Residue replacements in a minibinder for a bacterial metallopeptidase family protein

The target was a metallopeptidase family protein from Christensenellaceae bacterium.

Target sequence: MNIDCFVSTVENLCQKLPDKIFEGLNLGIGISEEIKLHPKTKKHKAPLYIFGEYRYGIHTGCGILLYYGSFINAYPGISEELLKKKIEETLKHELMHHLETQAGERKLAIADAMRLKGYCDT

Starting minibinder sequence: MSEAKKIAEKLKEVKEKYLKIKDSGENITIEFKLGKIIFPLKKDGDKPPYLLISFPNGLILLYPALTEEGLDEIIKRYQ

Predicted structure:
Amino acid sequence: MNIDCFVSTVENLCQKLPDKIFEGLNLGIGISEEIKLHPKTKKHKAPLYIFGEYRYGIHTGCGILLYYGSFINAYPGISEELLKKKIEETLKHELMHHLETQAGERKLAIADAMRLKGYCDT
Amino acid sequence: MSEAKKIAEKLKEVKEKYLKIKDSGENITIEFKLGKIIFPLKKDGDKPPYLLISFPNGLILLYPALTEEGLDEIIKRYQ
């Protein structure tokens, strides 16, 4: 699978998902040609590839990064259909982190609002 | 008004010229120097447009479900 096909796969996956899932993902979804290895790869004789990453920062925002190089090198000889499934699994995993982060932020904001209201009511 | 219509109106105000506008029947694509905005035309919904940017270093950014506010942030971030 070349990079253009990988990008099209990600485009198609996103179009099938509810639009609200991407709310707050202001840094978007990055697709990097980089091969990303887990820091513990040195303890193993085989590479420990990282396929995706969810990043968030209070002043930078929320984003997903997919490592195209890792996908291509981790699955030699894989069918295009199976590779698309691996991409889908990775993207959905990172989106679950985003949903969890958004839920945690809303939970904190609601809790802070409730504390302020309780203070004003007393 | 749909986010697609808001984004289309905003694009009319931008001084930067389009390179091409393509209509595949399923999508309208507006191409810029570093990227494109895709407006899906499917019957069953006003799917928001999405943005692809290809940087010279090989990084590709996808902004699904683009909003007017999101486009403003992206423009400021990468100018």
């Amino acid at each position: 699978m070349n990079i253009d096909c990988f990008v099209s796969t990600v485009e198609n996956l996103c179009q099938k998902l509810p639009d609200k899932i991407f709310e707050g993902l202001n840094l978007g979804i990055g697709i990097s040609e980089e091969i990303k290895l887990h820091p513990k790869t040195k303890k193993h004789k085989a590479p420990l590839y990282i396929f995706g990453e969810y990043r968030y920062g209070i002043h930078t925002g929320c984003g997903i990064l997919l490592y195209y190089g890792s996908f291509i090198n981790a699955y030699p000889g894989i069918s295009e259909e199976l590779l698309k499934k691996k991409i889908e699994e990775t993207l959905k995993h990172e989106l679950m982190h985003h949903l969890e982060t958004q839920a945690g932020e809303r939970k904190l904001a609601i809790a802070d609002a409730m504390r302020l209201k309780g203070y004003c009511d007393t | 008004m749909s986010e697609a219509k808001k984004i289309a109106e905003k694009l009319k105000e931008v001084k930067e010229k389009y390179l091409k506008i393509k209509d595949s029947g399923e999508n309208i694509t507006i191409e810029f120097k570093l990227g494109k905005i895709i407006f899906p035309l499917k019957k069953d919904g006003d799917k928001p447009p999405y943005l692809l940017i290809s940087f010279p270093n090989g990084l590709i950014l996808l902004y699904p479900a683009l909003t007017e506010e999101g486009l403003d942030e992206i423009i400021k971030r990468y100018q």

Nothing was measured in a laboratory: every structure and every effect was a computed prediction.

1. L52→E + L59→N was predicted, relative to the starting binder, to be highly detrimental to binding. Binder L52 had rested against target V7 and E11, and binder L59 against target S32. The variant could not be placed reliably, so its contacts were unknown. A glutamate facing a valine and another glutamate may have been a poor match, but the two replacements were not separated. The starting binder remained the baseline.

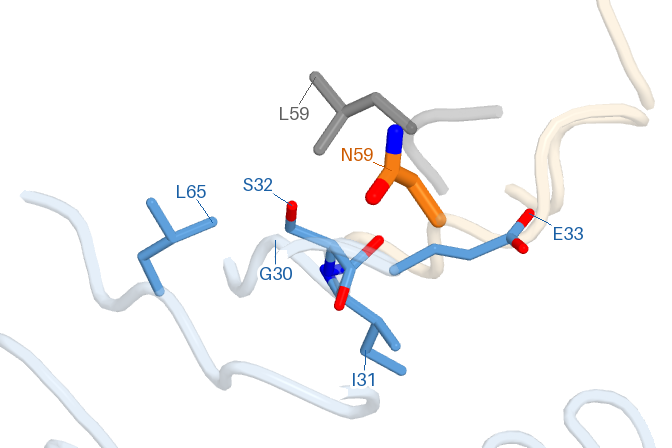
L59→N near target G30, I31, S32, E33 and L65, with the variant overlaid on the earlier pose (old side chain gray, new orange, target residues blue). In every panel, a dashed line is a polar contact in that particular model; a bond that most other predictions lack is treated as absent in the text.

2. The prediction for L61→Y + E73→A was that binding deteriorated sharply. The tyrosine lay against target G30, which the leucine had only grazed, while the alanine gave up a faint contact with target N26. Binder R77 also lost its hydrogen bond to the target N26 backbone, and binder L52 its contact with target E11. Binder E73 may have helped to position the nearby arginine. Neither replacement was kept.

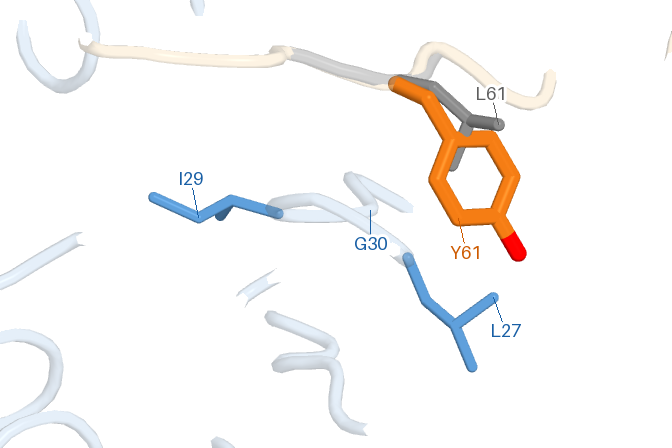
L61→Y beside target L27, I29 and G30.

3. The expected effect of K47→Q + R77→D on affinity was strongly detrimental. Binder K47 had formed a salt bridge with target D19 and hydrogen bonds to the backbone of target Q15 and L17; glutamine retained only the bond to Q15. The short aspartate lost the arginine's bond to target N26. Removing polar links at two sites probably outweighed a new contact between binder L59 and target G30, and the baseline stood.

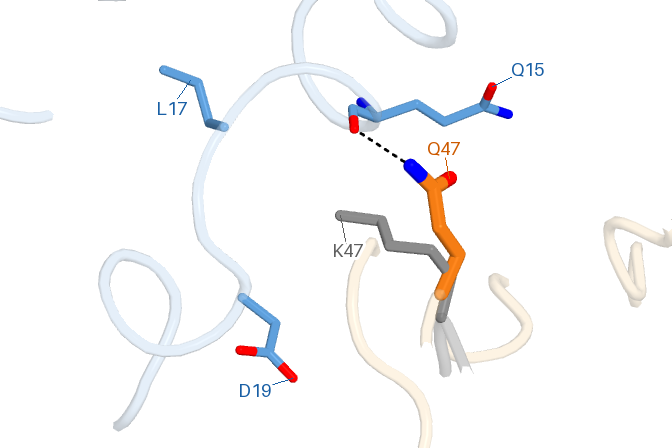
K47→Q with target Q15, L17 and D19.

4. With L52→F + L62→T, the binder was predicted to bind far more weakly than the baseline. The leucines had covered V7, V10 and E11 on a target helix, and the backbone of binder L62 had paired with target I29. No dependable pose emerged. Phenylalanine may have crowded the helix, or the small, polar threonine may have covered it poorly. The pair was discarded.

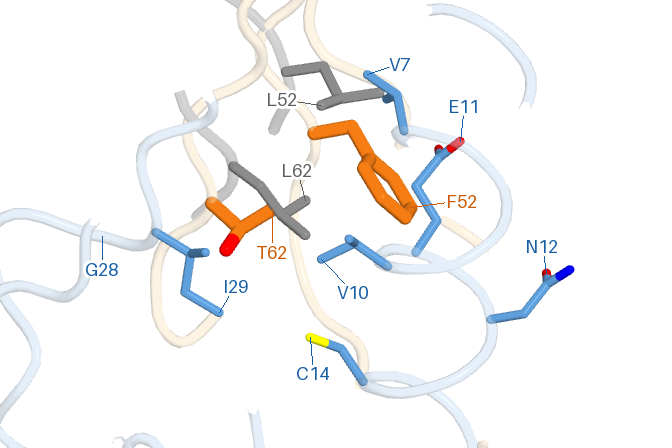
L52→F + L62→T overlaid on the earlier pose, near target V7, V10, E11, C14 and I29.

5. Y63→V + R77→V was computed, relative to the baseline, to be detrimental to binding. The ring of binder Y63 had spanned target L27 and G28, whereas valine scarcely reached G28. The other valine could not replace the arginine's hydrogen bond to target N26. Binder L59 and L61 gained contacts and binder A65 lost one, but the shorter side chains seemed the likeliest cost. The baseline was unchanged.

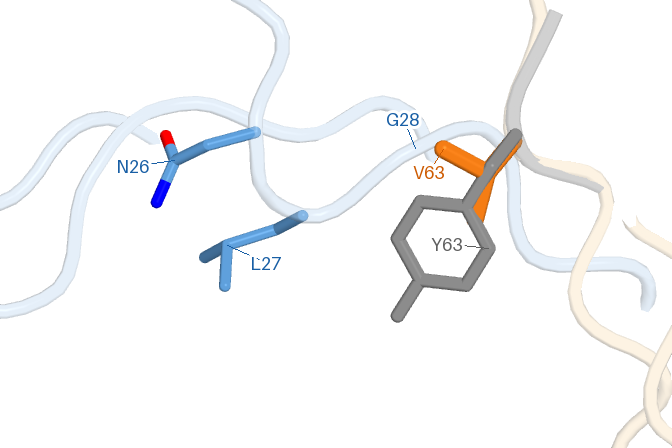
Y63→V beside target N26, L27 and G28.

6. For G58→R + E73→H, modelled binding deteriorated greatly. Binder G58 had only brushed target I31 and E33, as binder E73 had target N26, and the variant had no trustworthy pose. Such faint contacts did not explain the loss, although this was the second unfavorable design lacking E73. It was dropped.

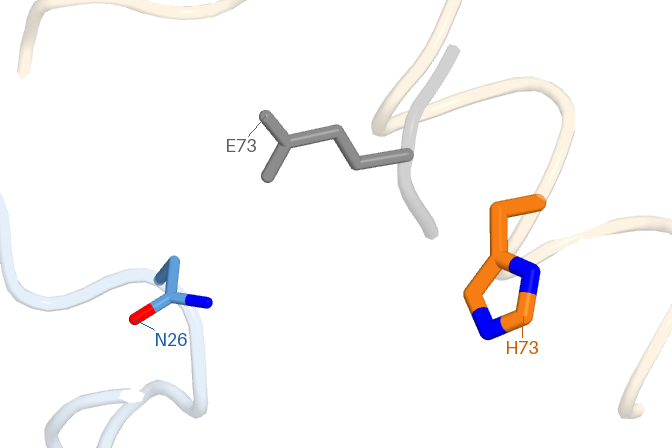
E73→H near target N26, with the variant overlaid on the earlier pose.

7. The predicted effect of E16→K + P40→N on affinity was beneficial. Neither new side chain touched the target steadily, and of the old ones only the proline had grazed it, at Q15. Elsewhere, binder K42 gained a salt bridge with target E11 and binder L62 reached target C14, while binder A65 left target F22. The benefit was presumably indirect, perhaps a small shift in how the binder sat. This design became the baseline.

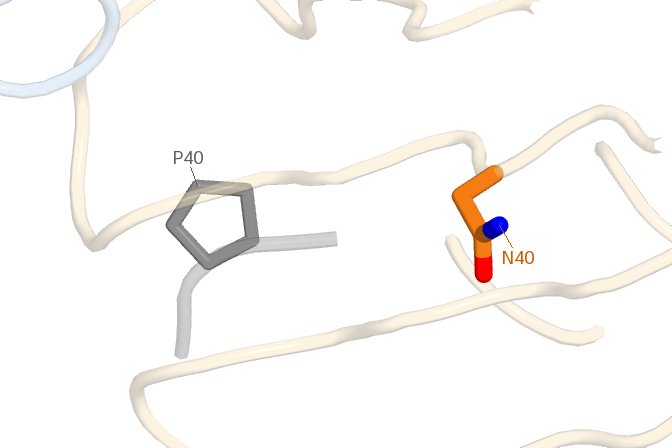
P40→N, with the old binder overlaid on the new pose and no target residue near enough to draw.

8. The binder carrying L61→W + P64→L was expected to bind much more weakly than the new baseline. Tryptophan spread along target L27 through G30, and leucine met target C14 as well as the F22 that proline had touched. However, binder L62 lost target C14, and binder A65 lost target D19. Added bulk, or a loop freed from proline's restraint, may have disturbed the fit despite the extra contact. The pair was not retained.

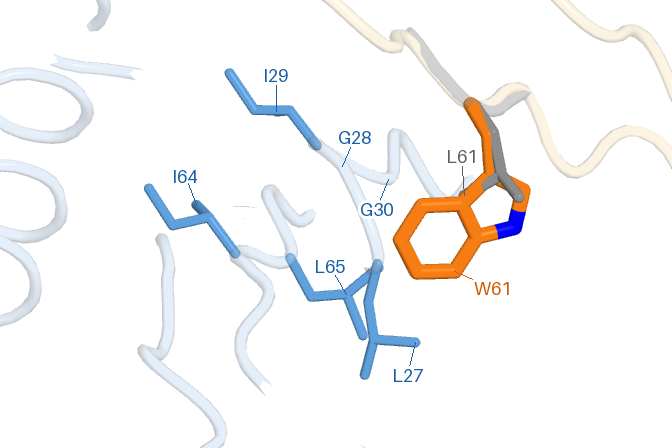
L61→W with target L27, G28, I29, G30, I64 and L65.

9. K5→E + K20→E was predicted, relative to the baseline, to be highly beneficial for binding. Both positions lay in the binder's first helix, without steady target contact before or after. Binder D44 gained a hydrogen bond to target Q15, and binder A65 and R77 settled against target F22 and L27, respectively; binder L59 and L62 lost target S32 and C14. The charge reversals may have altered overall electrostatics or the binder's own fold, but the contacts revealed no direct cause. Both were carried into the baseline.

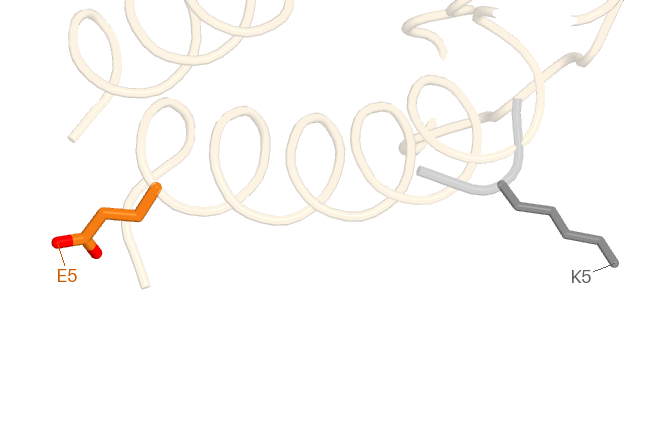
K5→E, with the old binder overlaid on the new pose and no target residue within drawing range.

10. The prediction for I60→T + L62→I was that binding held steady. Both positions, on the binder's fourth strand, kept their backbone hydrogen bonds to target I31 and I29. Threonine still touched target V7, though no longer I3, and isoleucine still touched target V10. These β-branched residues suit strands, which probably helped preserve the pairing. With no gain, the baseline stayed.

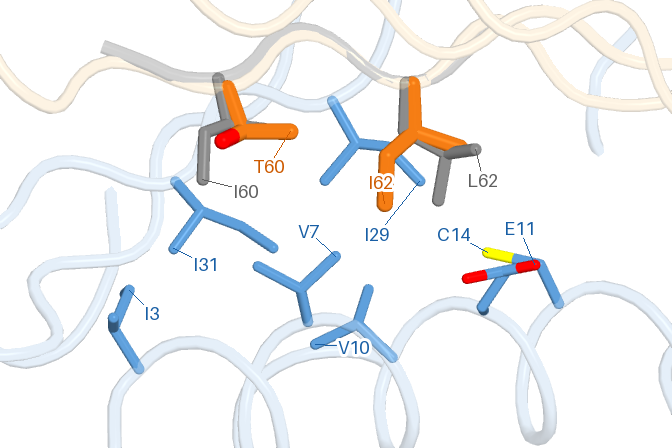
I60→T + L62→I among target I3, V7, V10, I29 and I31.

11. For G58→Q + L61→F, no appreciable effect on affinity was expected. Glutamine lay against target I3 and E33 and added a backbone hydrogen bond with E33, where glycine had made little contact. Phenylalanine covered target G30, while binder P64 lost target I29. The added contacts apparently contributed little or were offset, and the design was not adopted.

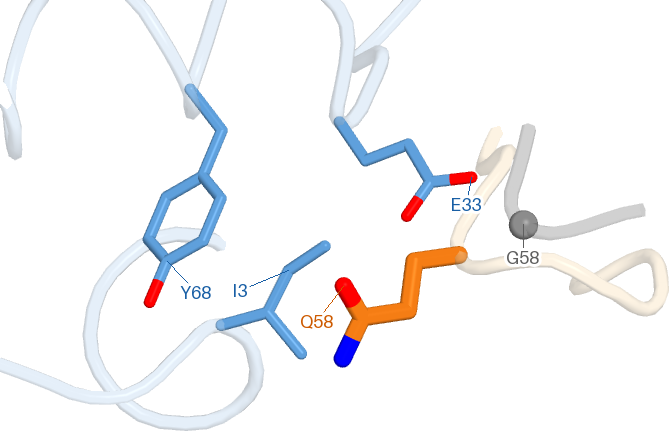
G58→Q with target I3, E33 and Y68.

12. With K47→L + Y63→V, the binder was modelled as binding far more weakly than the baseline. Leucine still leaned on target Q15 but could supply neither the hydrogen bond to its backbone nor the salt bridge to target D19. Valine again surrendered most of the tyrosine's hold on target L27 and G28. Either loss could have mattered, in keeping with designs 3 and 5. The baseline was retained.

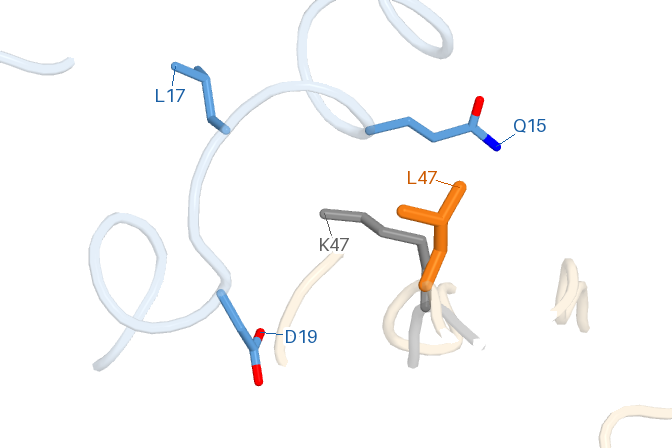
K47→L beside target Q15, L17 and D19.

13. L59→Q + L61→M was predicted, relative to the baseline, to be neutral for binding. Glutamine only brushed target I31, much as leucine had, and methionine made firmer contact with target G30. These side chains alternated along the strand with binder I60 and L62, which faced the target helix, and their side of the strand seemed undemanding. Tolerance of an amide at position 59 also cast suspicion on L52→E in design 1. Neither replacement was carried forward.

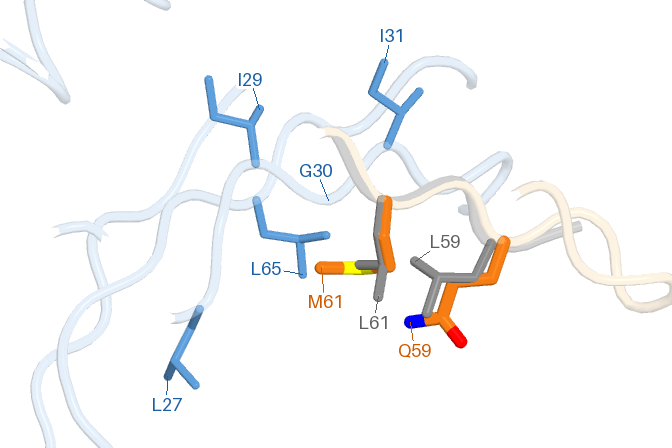
L59→Q + L61→M near target L27, I29, G30, I31 and L65.

14. For K47→L + L59→Y, computed binding deteriorated steeply. Tyrosine made broad contact with target G30, I31, S32 and L65, but the leucine at position 47 had no steady partner. Binder K42 also lost its salt bridge to target E11, and binder D44 and Y50 lost contacts with target Q15. The wider aromatic surface apparently could not make up for a disrupted polar network. The design was set aside.

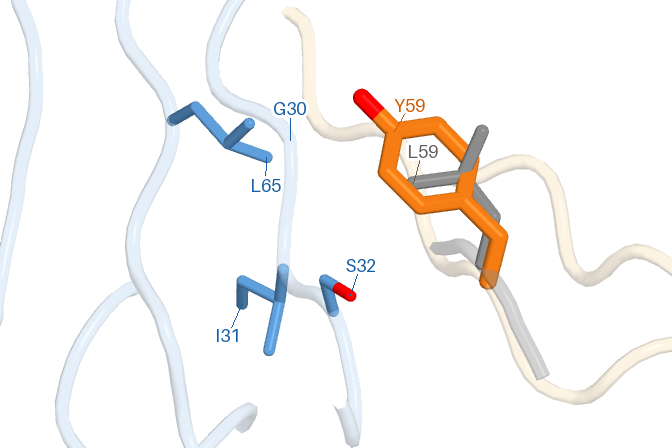
L59→Y with target G30, I31, S32 and L65.

15. The expected effect of P48→E + R77→L on affinity was severely detrimental. Binder P48 had rested on target D19; glutamate put a like charge beside it, and the salt bridge from binder K47 disappeared. Leucine lost the arginine's hydrogen bond to target N26 and hardly reached target L27. Repulsion and the missing bond were both plausible causes, and the baseline stood.

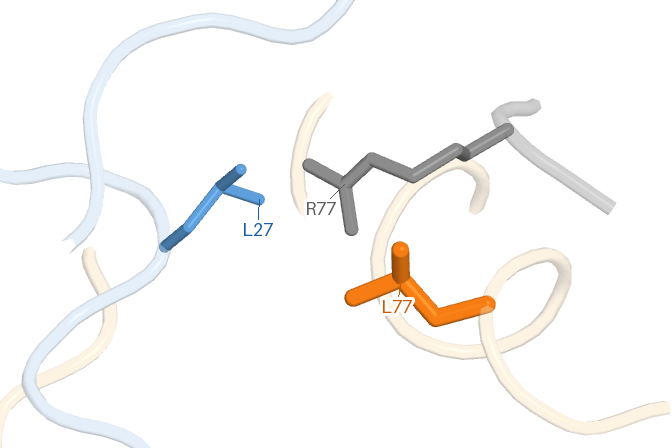
R77→L near target L27, with the old binder overlaid on the new pose.

16. The binder carrying Y50→T + Y63→N was predicted to bind much more weakly than the baseline. Binder Y50 had hydrogen-bonded to target E11 and lain across both E11 and Q15, which threonine only skimmed. Asparagine likewise fell short of covering target L27 and G28, and binder K47 lost its salt bridge to target D19. Small polar groups seemed unable to replace the reach and flat surface of the rings. The pair was rejected.

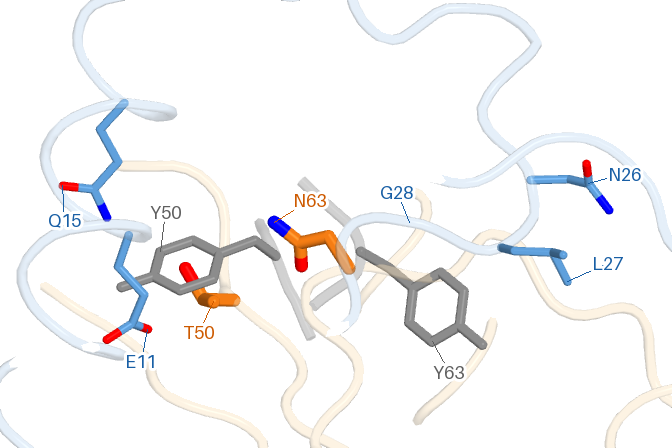
Y50→T + Y63→N with target E11, Q15, N26, L27 and G28.

17. L62→N + R77→Q was computed, relative to the baseline, to be detrimental to binding. Asparagine kept the backbone pairing with target I29 but lost the leucine's contact with target V10, and binder L52 lost target V7. Glutamine preserved the hydrogen bond to target N26 without resting on target L27. Since those hydrogen bonds survived, lost nonpolar contact was the likelier explanation. The baseline did not change.

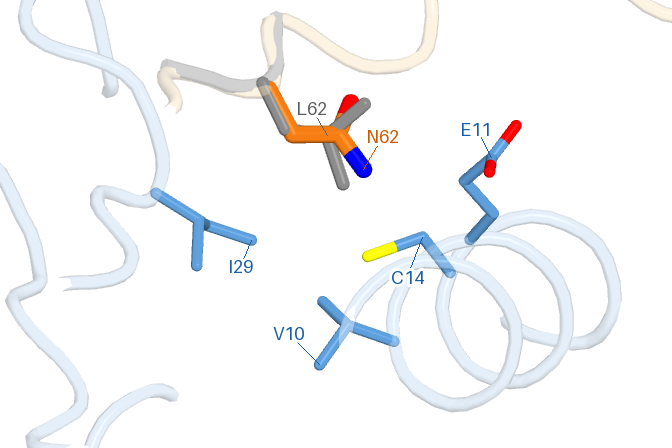
L62→N among target V10, E11, C14 and I29.

18. For I60→F + L62→Y, predicted binding held about steady. Phenylalanine kept the isoleucine's contacts with target I3 and V7, tyrosine extended from target V10 to E11, C14 and I29, and both backbone pairings persisted. Binder Y50, however, lost its hydrogen bond to target E11, and binder P64 lost target C14 and I29. The larger rings appeared to trade contacts with their neighbors, and they were not adopted.

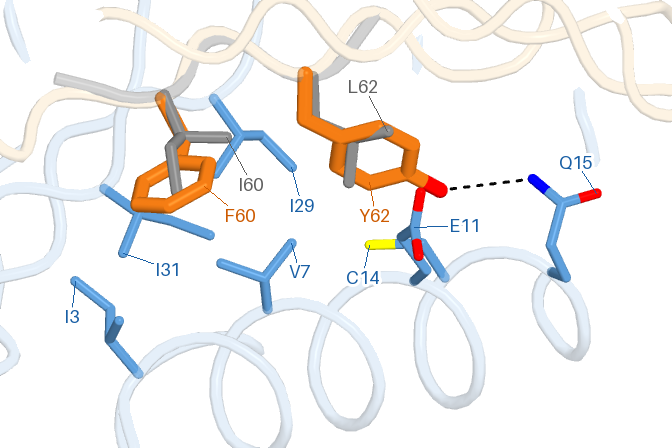
I60→F + L62→Y among target I3, V7, E11, C14, I29 and I31.

The best binder overall was design 9, carrying K5→E + E16→K + K20→E + P40→N. Its interface was modelled with confidence, and it was predicted to bind far better than the starting binder.

Final sequence: MSEAEKIAEKLKEVKKKYLEIKDSGENITIEFKLGKIIFNLKKDGDKPPYLLISFPNGLILLYPALTEEGLDEIIKRYQ

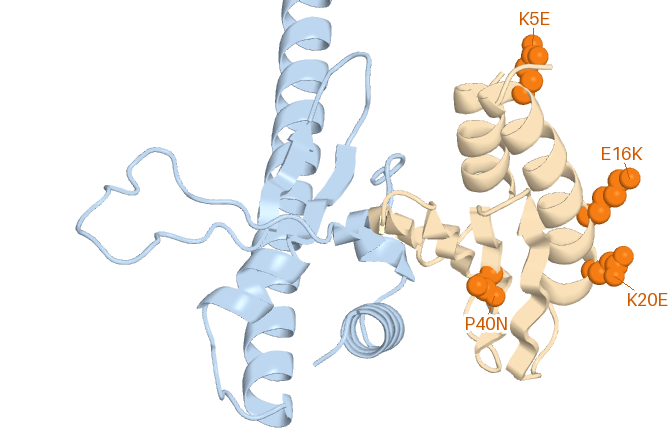
The whole final complex, with the target pale blue, the binder pale orange and the side chains that differ from the start as orange spheres.

For this target, the predictions favored a binder strand paired through the backbone of positions 60 and 62 with target I31 and I29, and nonpolar side chains at binder 52, 60 and 62 covering target I3, V7 and V10. Position 60 accepted isoleucine, threonine or phenylalanine. Position 62 accepted leucine, isoleucine or tyrosine, whereas designs with small polar residues there fared worse, as did both that replaced L52.

Around that strand, they favored a lysine at binder 47 for target D19, a tyrosine at 50 for target E11 and Q15, a tyrosine at 63 over target L27 and G28, and an arginine at 77 reaching the target N26 backbone. Binder K42 and D44 added polar links to target E11 and Q15, while binder P64 and A65 covered target F22. Binder E73, which rested on target N26 in the final complex, also seemed worth keeping. Because replacements always came in pairs, each of these assignments remained an inference.

The predictions argued against shortening the side chains at binder 47, 50, 63 and 77, or placing an acid next to target D19. No design that added contact at binder 58, 59 or 61 improved on its baseline. The favored designs left the main contact residues intact and changed positions with little or no target contact of their own.